# Fitting a nanobody to the head-to-tail stopper

This site on the head-to-tail stopper posed a mixed chemical problem. A nanobody had to cover exposed hydrophobic side chains on a helical stretch, accommodate the acidic residues around them, and meet a neighbouring strand.

Target sequence: MSDQLTVVIYHNRSRDNFRGYQDDHRLVRVFDYQTKLRSPEAICEHAFMVFNAPEETLEIDDFLLAVGYRERELRSLSVGDVVVIGETAWACDRIGWKHVRLTAEQVTP

Starting nanobody: QLQLVESGGGLVQAGGSMRLSCAASGSIRNKDMGWHRQAPGKQRELVAAIVGKSTNYDDSVKGRFTISRDNTKNTVYLQMNSLKVEDTAVYYCARIVFVNGKNQYYWGQGTQVTVSS

All structures were computed, as was each mutation's effect on binding; nothing was measured. Residues are numbered sequentially along each chain, without an antibody numbering scheme.

In the starting model, the binder's CDR2 and framework residue L46 lay against target I60, F63, L64 and V67, while CDR3 spanned target L64 and the strand at F31 and Q34. Each variant added one binder mutation to the incumbent, the best design so far.

## 1. N56K

N56K put lysine in place of a CDR2 asparagine that hydrogen-bonded to the backbone of target E55 and L58 and rested against I60 and F63. When assessed, the variant was predicted to underperform the incumbent by a wide margin, and was dropped. No reliable bound arrangement emerged. Despite the acidic surroundings, a long cationic chain may have fitted poorly where a compact amide had met the backbone.

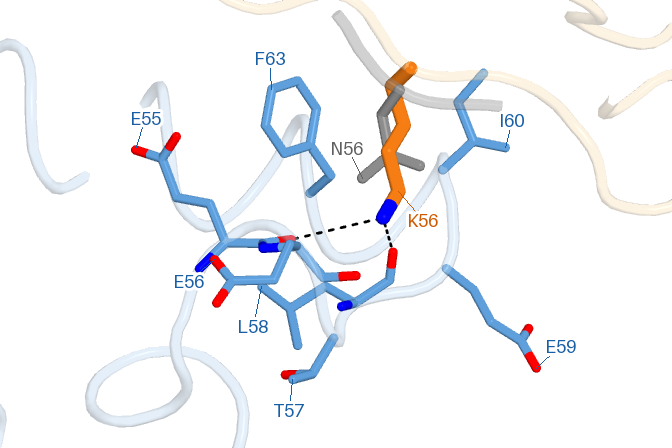
Binder mutation N56K, with the old side chain in gray, the new one in orange, and target residues including E55, L58, I60 and F63 in blue. The close-ups each come from a single predicted structure, whose polar contacts are dashed; some don't hold up in repeat predictions, and the text doesn't count them.

## 2. F98Y

F98Y added a hydroxyl to the CDR3 ring that lay against target F31. The computed verdict was greatly reduced binding, so F98 stayed. The variant could not be placed with confidence. One possibility is that the hydroxyl entered a tight, nonpolar space with no hydrogen-bond partner.

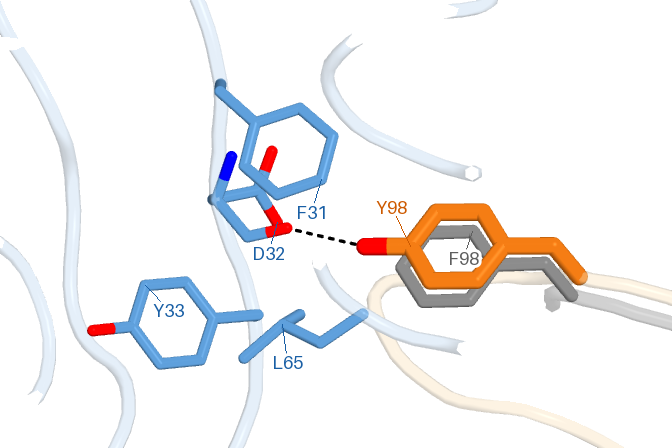
Binder mutation F98Y with target F31, D32, Y33 and L65.

## 3. V51Y

V51Y enlarged a CDR2 residue that sat against target F63 and V67. In the model it appeared to impair binding severely, and valine was retained. No convincing complex formed, perhaps because a tyrosine ring needed more room than the helix face allowed.

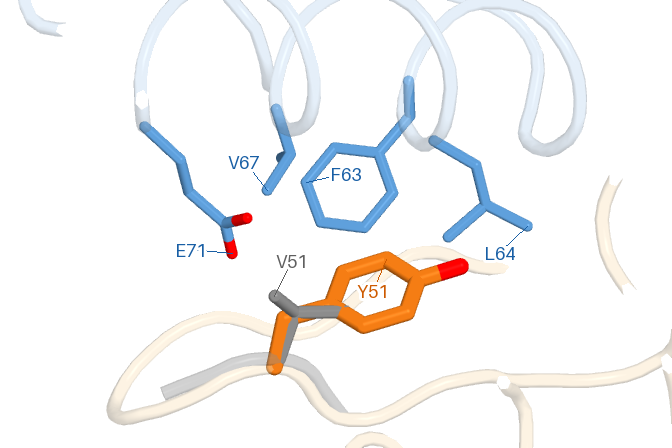
Binder mutation V51Y, laid onto the earlier design's pose, with target F63, L64, V67 and E71.

## 4. G101A

G101A added a methyl group to the CDR3 glycine whose backbone hydrogen-bonded to that of target Q34. Predicted binding suffered badly, and the incumbent stood. The variant's placement was uncertain. The pairing with the strand may have required a close approach, or a backbone conformation, that a side chain disfavoured.

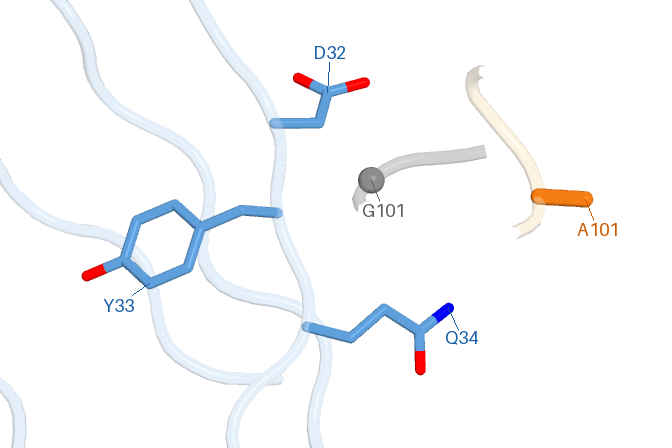
Binder mutation G101A, laid onto the earlier design's pose, with target D32, Y33 and Q34.

## 5. T55S

T55S removed a methyl group from a CDR2 residue that only grazed target F63. This binder was predicted to outperform the incumbent and took its place, carrying S55 forward. Serine grazed F63 just as threonine had, so the contacts did not explain the gain. Losing the branch may have let the neighbouring binder residues settle more comfortably.

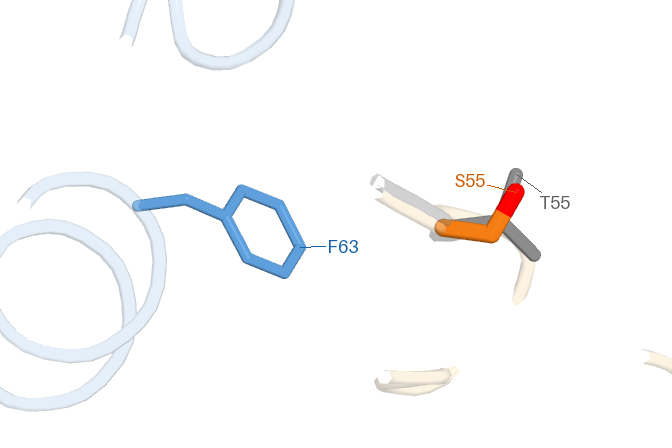
Binder mutation T55S with target F63.

## 6. D32G

D32G removed a CDR1 carboxylate that lay near the like charge of target E71. The predicted verdict was reduced binding, and the mutation was discarded. Glycine made no lasting target contact, although binder N56 regained a hydrogen bond to the backbone of target E55 that the incumbent lacked. Lost bulk or added flexibility may have outweighed any relief from repulsion.

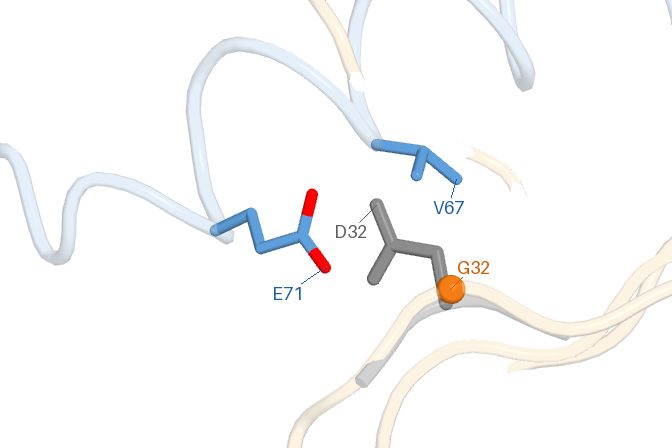
Binder mutation D32G, with the old binder laid onto the new pose, beside target V67 and E71.

## 7. G101R

G101R placed a long, charged side chain on the CDR3 residue that paired with the backbone of target Q34. It appeared to impair predicted binding sharply, and glycine stayed. No dependable binding geometry was found. Since alanine had fared similarly, the likely problem was having a side chain here at all.

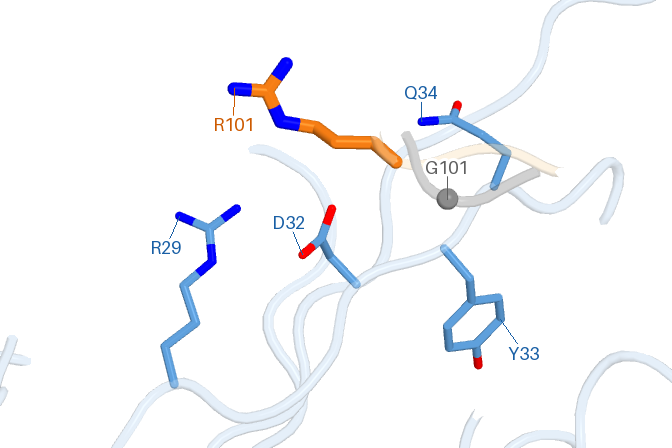
Binder mutation G101R, laid onto the earlier design's pose, with target R29, D32, Y33 and Q34.

## 8. K102E

K102E reversed the charge of a CDR3 residue that leaned on target Q34. Computed binding was essentially unaffected, so the incumbent kept lysine. Glutamate preserved that contact and added a hydrogen bond to target Q4. Charge seemed to matter little here, and the new bond may merely have replaced one to water.

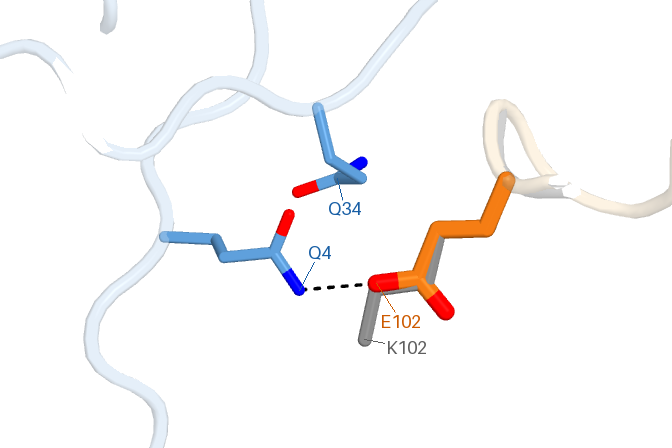
Binder mutation K102E with target Q4 and Q34.

## 9. N56R

N56R replaced the CDR2 asparagine that, in this incumbent, hydrogen-bonded to the backbone of target L58 and contacted I60 and F63. On assessment, the variant was predicted to fall far short of the incumbent and was set aside. Its position on the target remained unresolved. Like lysine, arginine was probably ill suited to a spot shaped around a short, neutral amide.

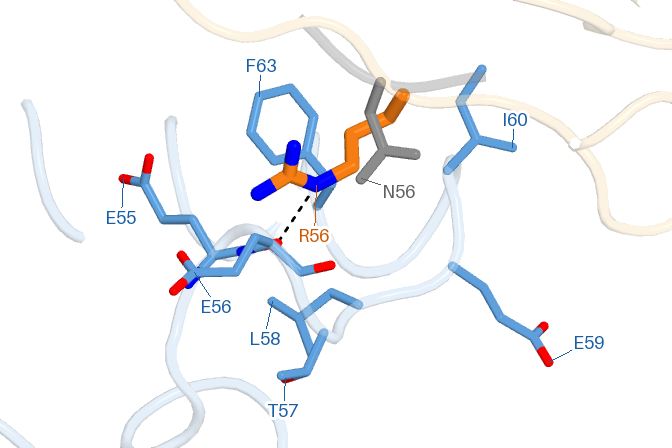
Binder mutation N56R with target E55 through I60 and F63.

## 10. D32V

D32V exchanged the CDR1 aspartate near the negative charge of target E71 for a branched hydrophobic residue. The computed verdict was improved binding, and V32 joined S55 in the new incumbent.

Valine lightly brushed target L64, V67 and E71. Binder A49 shifted its contact from target I60 to F63, and binder F98 gained one with target G68. Glycine had also removed the charge, without benefit, so the gain probably depended on valine's nonpolar bulk or its firmer restraint of the backbone.

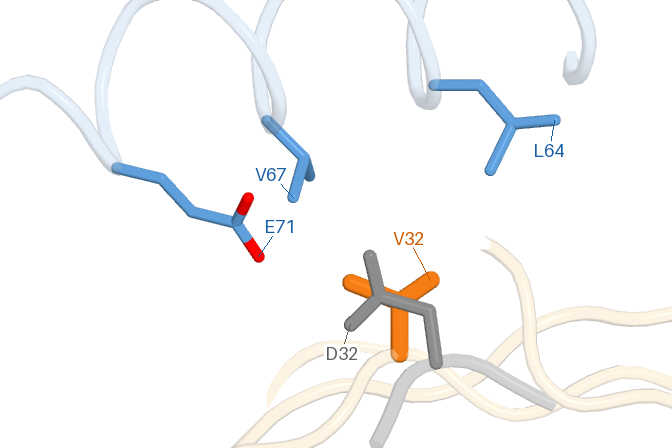
Binder mutation D32V with target L64, V67 and E71.

## 11. N56K

N56K was now made alongside V32 and S55, where the asparagine still bonded to the backbone of target L58 and lay against I60 and F63. In the prediction it appeared to impair binding greatly, and N56 remained.

Lysine hydrogen-bonded to the backbone of target E55, E56 and L58 and contacted E56, I60 and F63. Binder K62 gained a salt bridge to target E59, while binder V51 replaced A49 against target F63. These richer contacts did not explain the loss. Stripping water from lysine's charge and accommodating its length may have cost more than they returned.

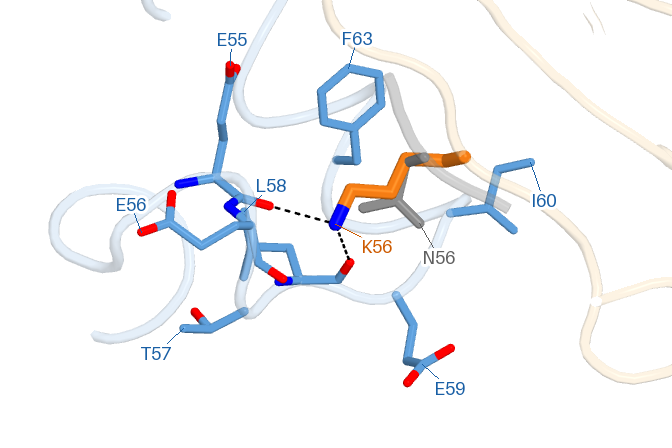
Binder mutation N56K with target residues including E55, E56, L58, I60 and F63.

## 12. Y57Q

Y57Q swapped a CDR2 ring that skimmed target I60 for a flexible amide. Predicted binding was largely unaffected, and tyrosine was kept. Glutamine made the same faint contact, suggesting that the ring contributed little to the interface.

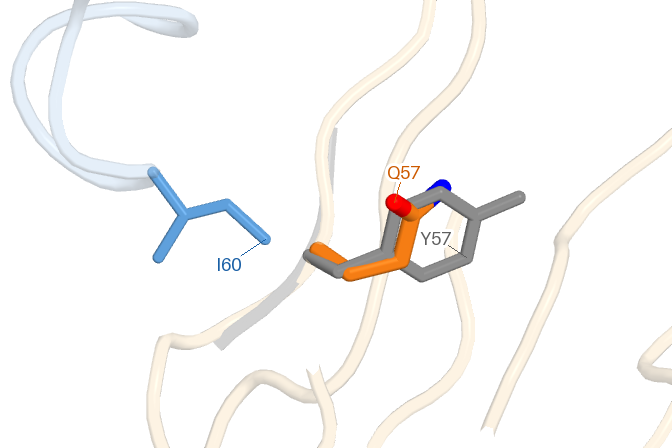
Binder mutation Y57Q with target I60.

## 13. F98L

F98L removed the CDR3 ring that by now nestled among target F31, Y33, L65 and G68. The resulting binder was predicted to underperform the incumbent and was not carried forward. Leucine retained only the F31 contact. It was probably too small to bridge strand and helix as the flat phenyl ring had.

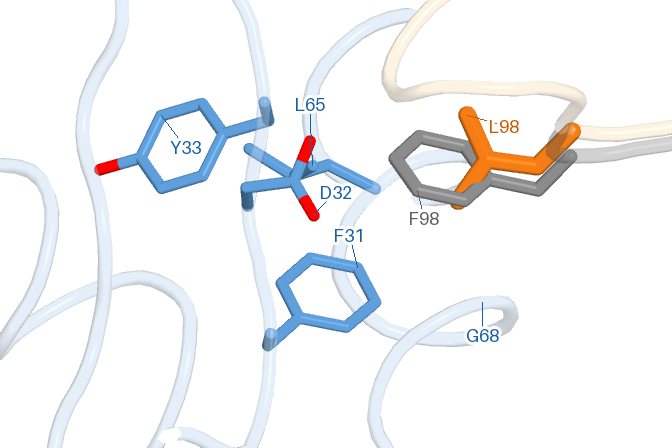
Binder mutation F98L with target F31, D32, Y33, L65 and G68.

## 14. N100S

N100S shortened a CDR3 residue in marginal contact with target D32. The modelled verdict was roughly unchanged binding, leaving the incumbent in place. Serine's contact was equally slight, so this side chain probably did little at the interface.

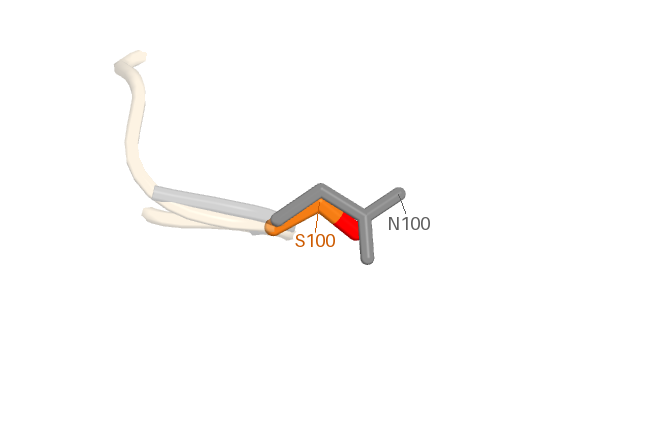
Binder mutation N100S, with no target residue near enough to be drawn.

## 15. G52P

G52P constrained a CDR2 position that had no persistent target contact. It appeared to have little effect on predicted binding and was not adopted. Proline also stayed clear of the target, while binder V51 gained a contact with target F63 and binder S54 lost one. Those shifts may have cancelled out.

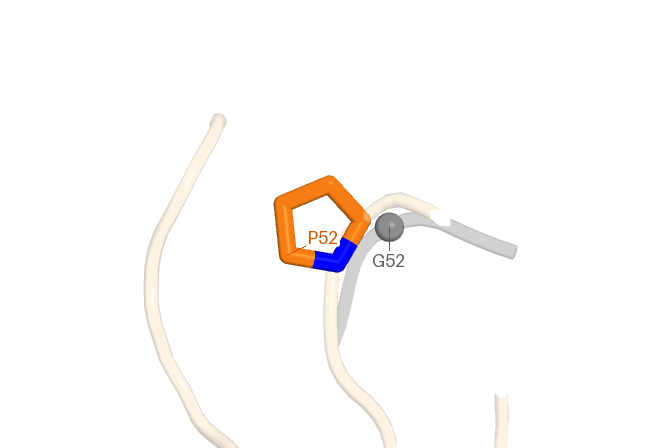
Binder mutation G52P, with no target residue within drawing range.

## 16. V32A

V32A trimmed the CDR1 valine that brushed target L64, V67 and E71. Computed binding suffered heavily, and valine stayed. Alanine held no stable target contact, and binder F98 lost its contact with target G68. Valine's branches, though lightly engaged themselves, may have helped position that ring.

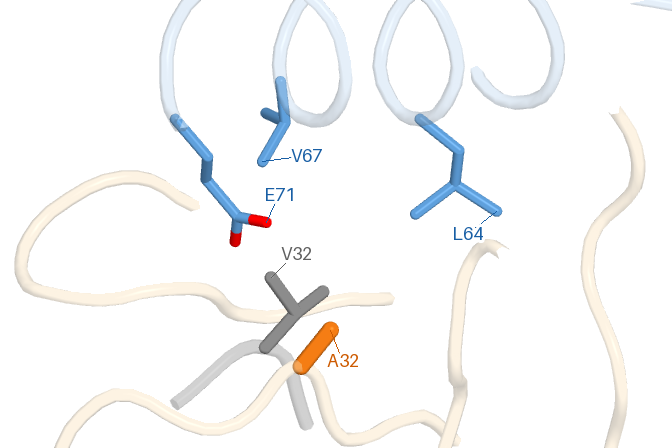
Binder mutation V32A with target L64, V67 and E71.

## The resulting design

The best design carried T55S and D32V. It was predicted to bind far better than the starting nanobody, with moderate confidence in the modelled interface.

Final sequence: QLQLVESGGGLVQAGGSMRLSCAASGSIRNKVMGWHRQAPGKQRELVAAIVGKSSNYDDSVKGRFTISRDNTKNTVYLQMNSLKVEDTAVYYCARIVFVNGKNQYYWGQGTQVTVSS

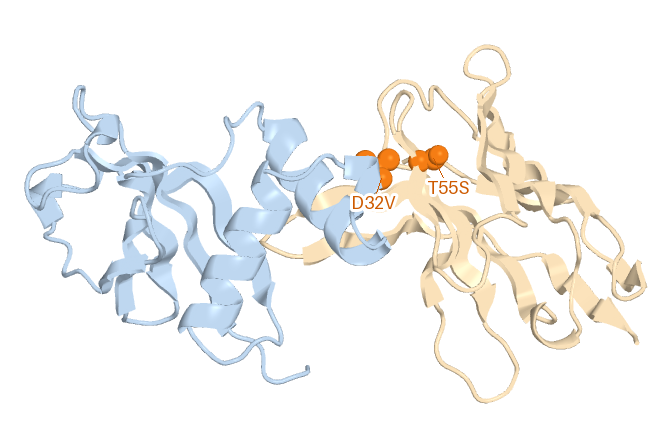
The whole final complex, with the target in pale blue, the binder in pale orange, and the side chains changed by D32V and T55S as orange spheres.

## What this target wanted from a binder

The predictions favoured closely fitted, mostly nonpolar cover over the target's helix. Binder L46 lay on target I60 and L64, binder A49 and S54 on target F63, binder V51 on target V67, and binder I96 and N103 on target L64.

At the sensitive binder positions, they favoured a short, neutral amide at 56 to bond with the backbone of target L58, phenylalanine at 98 to bridge strand and helix, and glycine at 101 to pair with target Q34. Valine was preferred at binder positions 32 and 51, and serine at 55. Binder positions 52, 57, 100 and 102 each tolerated the one substitution tried.

In the binder, the predictions argued against long cationic side chains at 56, even beside an acidic patch, and against a bulky ring at 51, tyrosine or leucine at 98, a side chain at 101, and very small residues at 32. Local fit seemed a better guide than opposite charge or extra hydrogen bonds.